Engineer: This site on a glycosyl transferase mixes greasy side chains with charged ones, spread over helices, loops and a bit of strand. How does a binder cover the nonpolar surface without stranding the charges beside it? Ours is a helical minibinder of 67 residues.

The target: MPEFTVVIPARNEAKYLPTTLRALERQTRGPAQVIVVDNGSRDDTAAVARAWGAQVLPCPDRGVARARQLGLDAAHTDWVATTDADSTPVPEWLERLDAAAPGRVGLYGPMRFSGVSPALVKLSEVSYSAFLHVCRVLDKPNLGGANMAYSRRAAQLAGGYPLDVEAYEDVILGQALARLGDVAYVPGALVETSGRRLDQGLVPFLLQQYRNITGRTRGYFGDDRVPEPAPGPAGDRPDPARDSG

The starting design: SERERLRRARAEFERVLREIEERARQGDPRYVKLYRRYRKLYEKFKDDPEPMRLLAELLADNYAAAQ

Predicted starting complex, target first:
Amino acid sequence: MPEFTVVIPARNEAKYLPTTLRALERQTRGPAQVIVVDNGSRDDTAAVARAWGAQVLPCPDRGVARARQLGLDAAHTDWVATTDADSTPVPEWLERLDAAAPGRVGLYGPMRFSGVSPALVKLSEVSYSAFLHVCRVLDKPNLGGANMAYSRRAAQLAGGYPLDVEAYEDVILGQALARLGDVAYVPGALVETSGRRLDQGLVPFLLQQYRNITGRTRGYFGDDRVPEPAPGPAGDRPDPARDSG
Amino acid sequence: SERERLRRARAEFERVLREIEERARQGDPRYVKLYRRYRKLYEKFKDDPEPMRLLAELLADNYAAAQ
Repeated sequence: MPEFTVVIPARNEAKYLPTTLRALERQTRGPAQVIVVDNGSRDDTAAVARAWGAQVLPCPDRGVARARQLGLDAAHTDWVATTDADSTPVPEWLERLDAAAPGRVGLYGPMRFSGVSPALVKLSEVSYSAFLHVCRVLDKPNLGGANMAYSRRAAQLAGGYPLDVEAYEDVILGQALARLGDVAYVPGALVETSGRRLDQGLVPFLLQQYRNITGRTRGYFGDDRVPEPAPGPAGDRPDPARDSG
Repeated sequence: SERERLRRARAEFERVLREIEERARQGDPRYVKLYRRYRKLYEKFKDDPEPMRLLAELLADNYAAAQ
């Protein structure tokens, strides 16, 4: 049975992080390692994580990709799962990821949003699941950092997270993983995240997720073409791009 | 040396790949798929010591998972 390291990038999330960490305590299959990467927080984020007992890594450089990479580099288990500091995986999250892991290099699951009406919570879950399904039909599985897992060795072989982008580093890694092996959607591995990410409505949010897949920059351009971080699977922050090599 | 590390990684990869090939000849689609994928990946990484080492370890993990 594979063991998981859970990596959580966090910047100024002292308010939300305790709920996320409590969700990890409630897992039916506990993580072997929990890493919180403190991405230059000015609030009590690091102190909250330490008091809970997480391994805390400082990441003073701005950028979620660097934070995710530091967490990957510090993981010592065969599998790494990621979520965001404002997200609440279901109690069976790691158990269901673990059951799906054999023979695969990447895993991901659905999202839903909290802090909104019960009807919108369910609608967001269904709509996001439909978006992920379309991505799979198009052979472009969308692995978001709020709800993904992968083989540590496969991620290392893929070159890790791209550090030259401001967004969609998680989606880019997911696509590289899909070239190395099987990537599976795990419908029962649900993560609930903050509804603050739906500030302009569900349809604009989903369009931004699609743009994150298709709107990549070339990595050396400025950031005005980088999509804003998505609150869903990415948590933070993507392009069609030309690679240097 | 770097050349010696590469040779060891290739040898370990090839050993596991031969076991997978034998299982694939028995018709199990899991091993057929695994064999085809890793044969192609080998050509991409075979000349680079660290990628080749990671590839060999990844193959061994996936082979163990299939058993």

Analyst: Every structure here is computed, and each change in binding is a model's judgment of the interface, with nothing measured. The binder starts with two helices against the target. On helix 2, K33 and R37 form salt bridges with target D182, while L41 and F45 cover target L180 and L157. On helix 3, L54, L55 and L58 supply nonpolar contact, and E57 and D61 pair with target R153.

Engineer: What does F45V/A65Q do? Binder F45 rests on target L157, and A65 on target P102.

Analyst: It is predicted to bind worse, so the start remains the working design. The model cannot place this variant reliably. Valine may be too short to reach L157, or glutamine may crowd P102; the two effects cannot be separated.

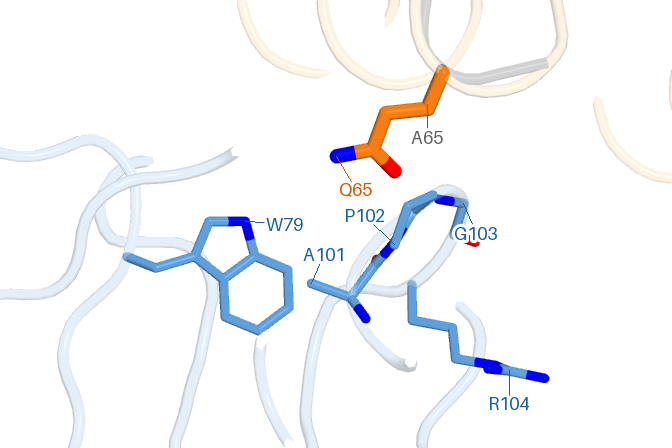
A65Q on the earlier pose near target P102 and G103, with the old side chain gray, the new one orange and target residues blue. Throughout, dashed lines are the polar contacts of just the one model drawn; some don't hold up in repeat predictions, and the text doesn't count them.

Engineer: And D61S/N62A? Binder D61 bridges to target R153 but also lies near the acidic target D78. N62 only grazes target G103, R104 and V105.

Analyst: Predicted binding is improved, and this becomes the working design. Neither new residue keeps a steady contact, and binder L58 loses target V105. Relieving the repulsion from D78 may be worth more than the salt bridge, though N62A could contribute too.

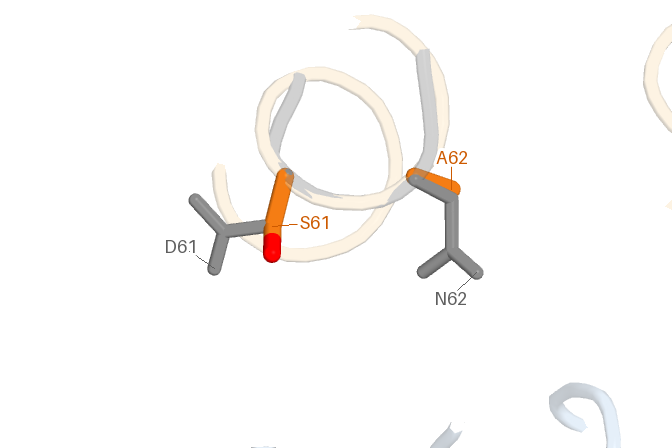
D61S/N62A, with the old binder laid onto the new pose and no target residue close enough to draw.

Engineer: What about K44A/F45I? Binder K44 brushes target D224, R225 and V226, and F45 now lies against target L157, V226 and P227.

Analyst: Computed binding goes down sharply, no trustworthy pose emerges, and the pair is dropped. Isoleucine is nonpolar, but it probably cannot fill the space of a broad, flat ring. Losing the lysine may also matter.

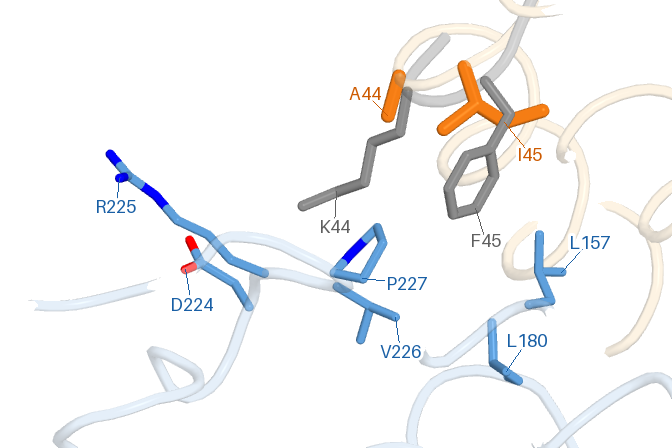
K44A/F45I on the earlier pose, with target L157, L180 and D224 through P227.

Engineer: Take R37Y/P51I. Binder R37 lies against target G181 and pairs with D182, while P51 just reaches target L157.

Analyst: That is predicted to be very harmful, so it is set aside. The binder's placement becomes uncertain. Tyrosine cannot make the salt bridge, and replacing proline could alter the shape of helix 3. Either might account for it.

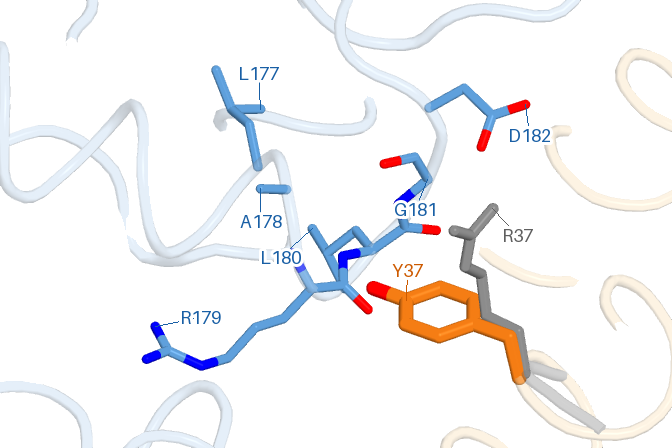
R37Y on the earlier pose, beside target L180, G181 and D182.

Engineer: Suppose F45H comes alone, swapping the ring that covers target L157, V226 and P227 for another ring.

Analyst: The change is predicted to diminish binding and is not kept. H45 still meets L157 but loses V226 and P227. Histidine is smaller and more polar, which suggests this spot wants a large hydrophobic face. That also fits the valine and isoleucine designs.

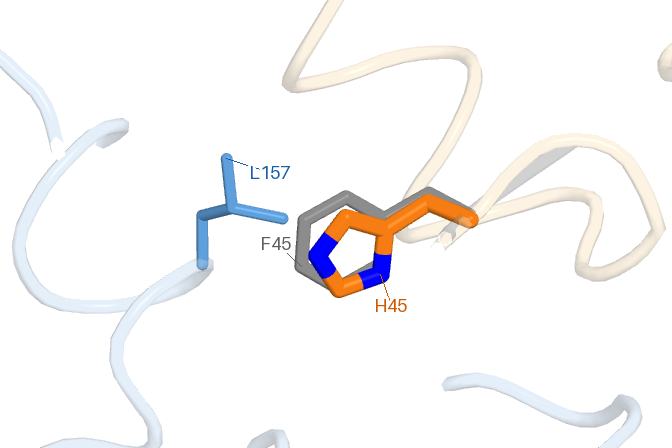
F45H next to target L157, with the old binder laid onto the new pose.

Engineer: How does E22A/L54N/E57A fare? Binder E22, on helix 1, has no lasting target contact. L54 touches target R153, Q156 and L157, and E57 forms a salt bridge with R153.

Analyst: This design is predicted to bind better, and all three changes are carried forward. The pose shifts. N54 hydrogen bonds to R153 and Q156, A57 still leans on R153, and binder R37 gains contact with target L180. A22 stays clear of the target. A neutral amide plausibly suits this polar edge better than leucine, but no one change can take the credit.

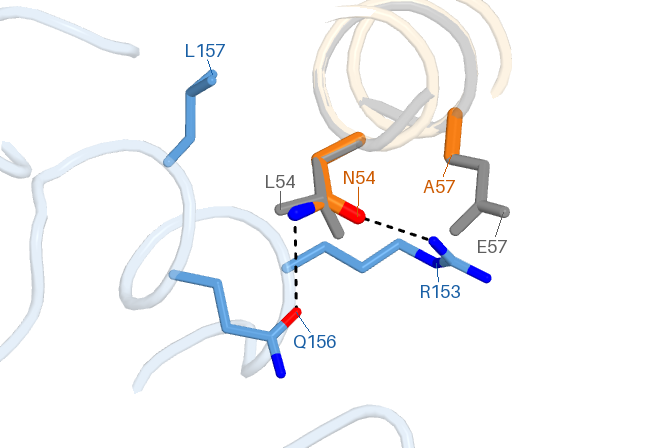
L54N/E57A by target R153, Q156 and L157, with the old binder laid onto the new pose.

Engineer: Consider R36K/R37K/L58E. Binder R36 skims target A230 and R237. R37 touches target L180 and G181 and bridges to D182, and L58 sits against target R153 and A154.

Analyst: Predicted binding is greatly reduced, with no dependable pose, and the working design stands. Glutamate at 58 would bring a charge against the largely nonpolar surface around A154, which is probably costly. Lysine at 37 keeps the positive charge but lacks arginine's flat, hydrogen-bonding head, so it may share the blame.

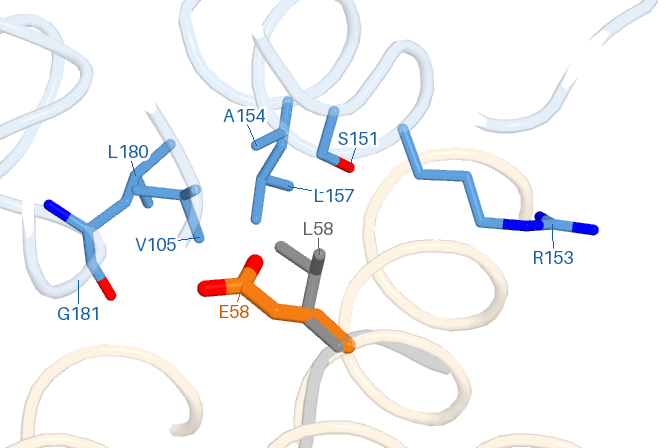
L58E on the earlier pose, among target V105, R153, A154 and L157.

Engineer: What happens with F45L/E50R/N54D? Binder F45 covers target L157, E50 lightly touches target Q156, and N54 hydrogen bonds to target R153 and Q156.

Analyst: It is predicted to bind far worse and is discarded. The model finds no convincing arrangement. Leucine gives up the ring, aspartate loses the amide's hydrogen-bond donor, and arginine reverses a charge on the side facing R153. Any of these could be responsible.

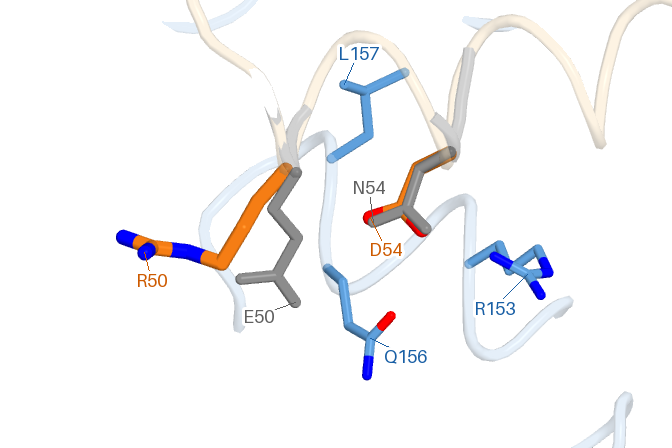
E50R/N54D on the earlier pose, near target R153, Q156 and L157.

Engineer: And R36W/R37I? Binder R36 has only its faint contact with target A230 and R237, while R37 has target L180, G181 and the D182 salt bridge.

Analyst: Computed binding goes down steeply, so neither change stays. The pose is again unresolved. Isoleucine cannot pair with D182, and tryptophan adds considerable bulk. Tyrosine, lysine and isoleucine at 37 all appear in designs predicted to be much weaker. That points toward arginine, although each comes with other changes.

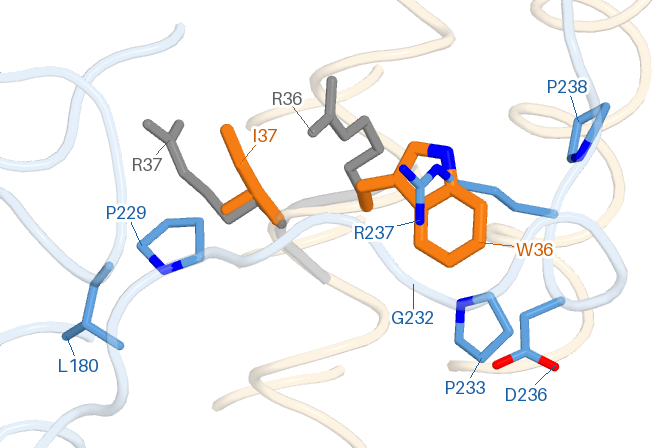
R36W/R37I on the earlier pose, with target L180, P233, R237 and P238.

Engineer: What of P51M by itself? The binder's proline makes only marginal contact with target L157.

Analyst: It is predicted to be strongly harmful, and the proline stays. No reliable pose remains, and so slight a contact does not explain the loss. Proline restricts the backbone and may set up the start of helix 3, or longer side chains may not fit there. Both ideas agree with the design containing P51I.

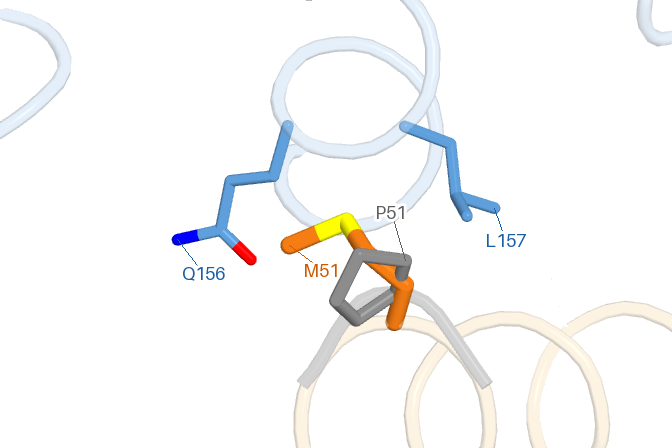
P51M beside target Q156 and L157.

Engineer: How about Y35F/R36K/L41I? Binder Y35 rests on target P238, R36 grazes target A230 and R237, and L41 contacts target L180 and P227.

Analyst: Predicted binding is reduced, leaving the working design as it is. In the shifted pose, F35 and K36 have no stable contacts, I41 keeps L180 but loses P227, and binder R37 slips off L180. These conservative swaps seem to loosen the fit of helix 2, though their individual shares are unknown.

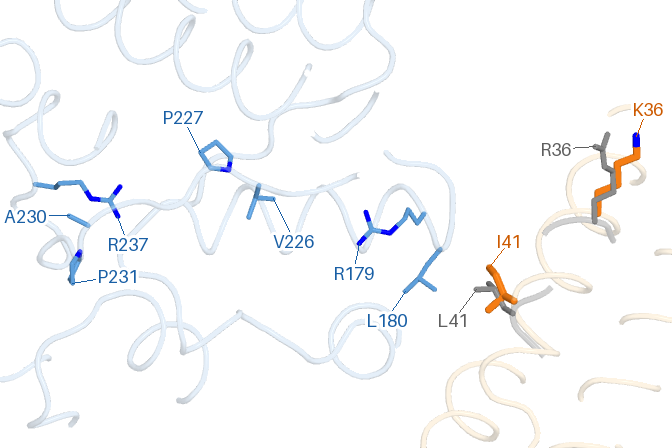
R36K/L41I with target L180, P227, A230 and R237.

Engineer: What does L58I do? That binder leucine lies against target R153 and A154.

Analyst: It is predicted to boost binding and joins the working design. The pose moves, and I58 contacts A154 and L157. Isoleucine branches closer to the backbone, which may fit this nonpolar patch more snugly. The predicted gain comes even though binder R37 loses target L180 and N54 loses its hydrogen bond to target Q156.

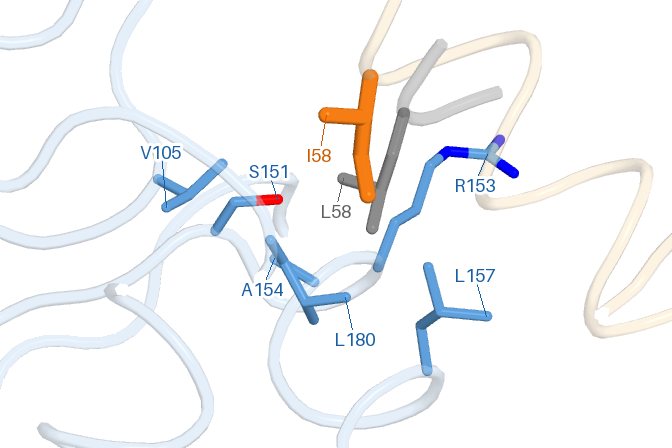
L58I among target V105, R153, A154 and L157.

Engineer: And A11E, on binder helix 1, where the alanine has no steady contact with the target?

Analyst: That is predicted to be harmless, with binding about the same, and it is not adopted. The pose shifts, but E11 also finds no partner. A charge away from the interface presumably has little to act on.

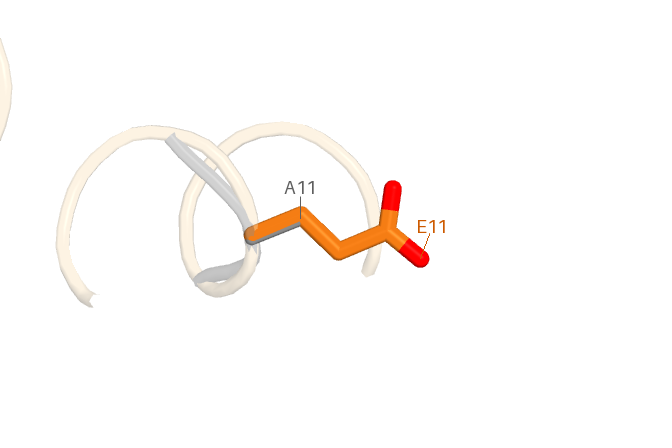
A11E, with the old binder laid onto the new pose and no target residue near enough to show.

Engineer: What about A56L? This alanine is on binder helix 3 and likewise has no regular target contact.

Analyst: Computed binding goes up, making this the working design. L56 does not engage the target either, but the pose shifts. Binder I58 gains target V105, S61 hydrogen bonds to the backbone of target G103, and binder R53 no longer sits close to the like-charged target R153. The effect appears indirect, perhaps through how the binder's helices settle together.

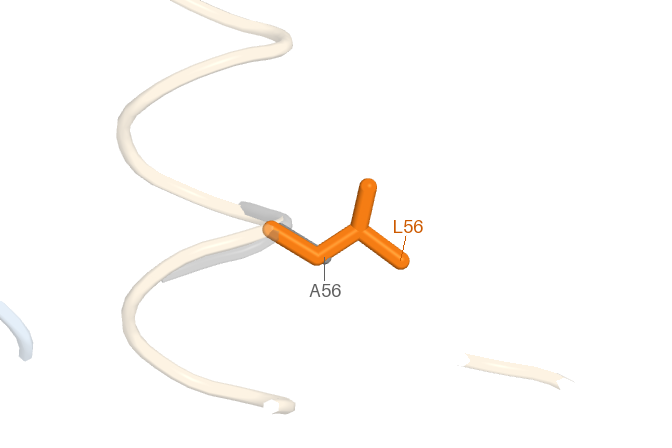
A56L, with no target residue within drawing range.

Engineer: Take E50S. The binder's glutamate makes just a glancing contact with target Q156.

Analyst: The variant is predicted to bind much worse and is rejected. The model cannot settle on a pose, and the contacts offer little explanation. The negative charge may stabilize the beginning of helix 3 or complement the positive target surface nearby, which would also fit the design containing E50R.

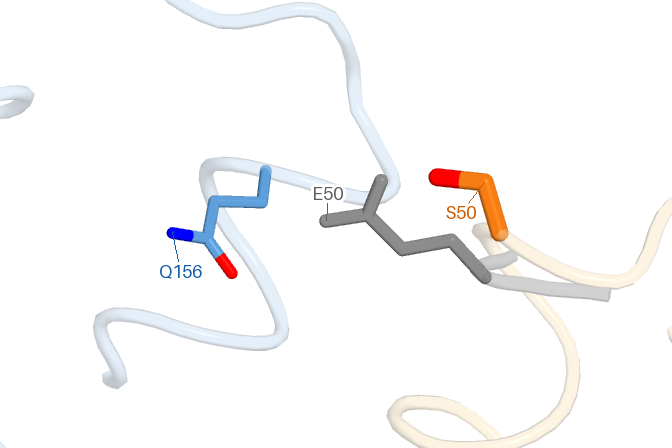
E50S on the earlier pose, next to target Q156.

Engineer: Which design is best overall?

Analyst: The one carrying E22A/L54N/A56L/E57A/L58I/D61S/N62A. It is predicted to bind far better than the start, and its modelled interface is confident.

Its sequence: SERERLRRARAEFERVLREIEARARQGDPRYVKLYRRYRKLYEKFKDDPEPMRNLLAILASAYAAAQ

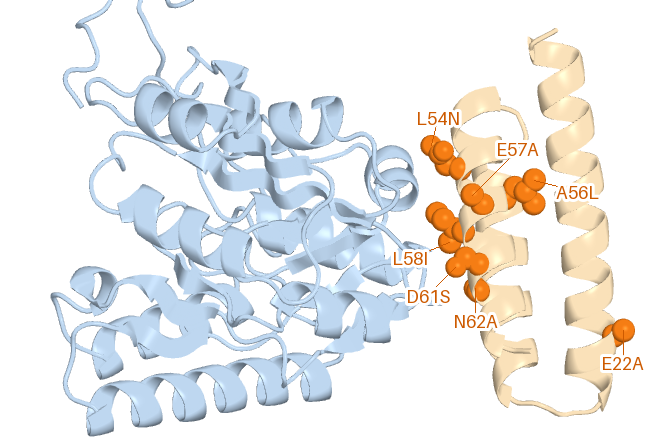
The final complex, with the target pale blue, the binder pale orange and the changed side chains as orange spheres.

Engineer: So what does this target want from a binder?

Analyst: The predictions favor a nonpolar center with well-matched polar edges. In the center, binder F45 and L55 cover target L157, L41 covers L180, and I58 covers V105 and A154. Position 45 does best with a large hydrophobic ring, and 58 with isoleucine over leucine.

At one edge, the favored design keeps the positive K33 and R37 against target D182, with Y38 hydrogen bonding to the backbone of target L180. At the other, neutral polar groups serve: N54 for target R153 and S61 for the backbone of target G103. Salt bridges to R153 appear dispensable. Away from direct contact, the predictions favor leucine at 56 and keeping E50 and P51.

They argue against a smaller or more polar residue at 45. More tentatively, since those changes come in groups, they argue against replacing R37, putting a charge at 58, or placing an acid near target D78.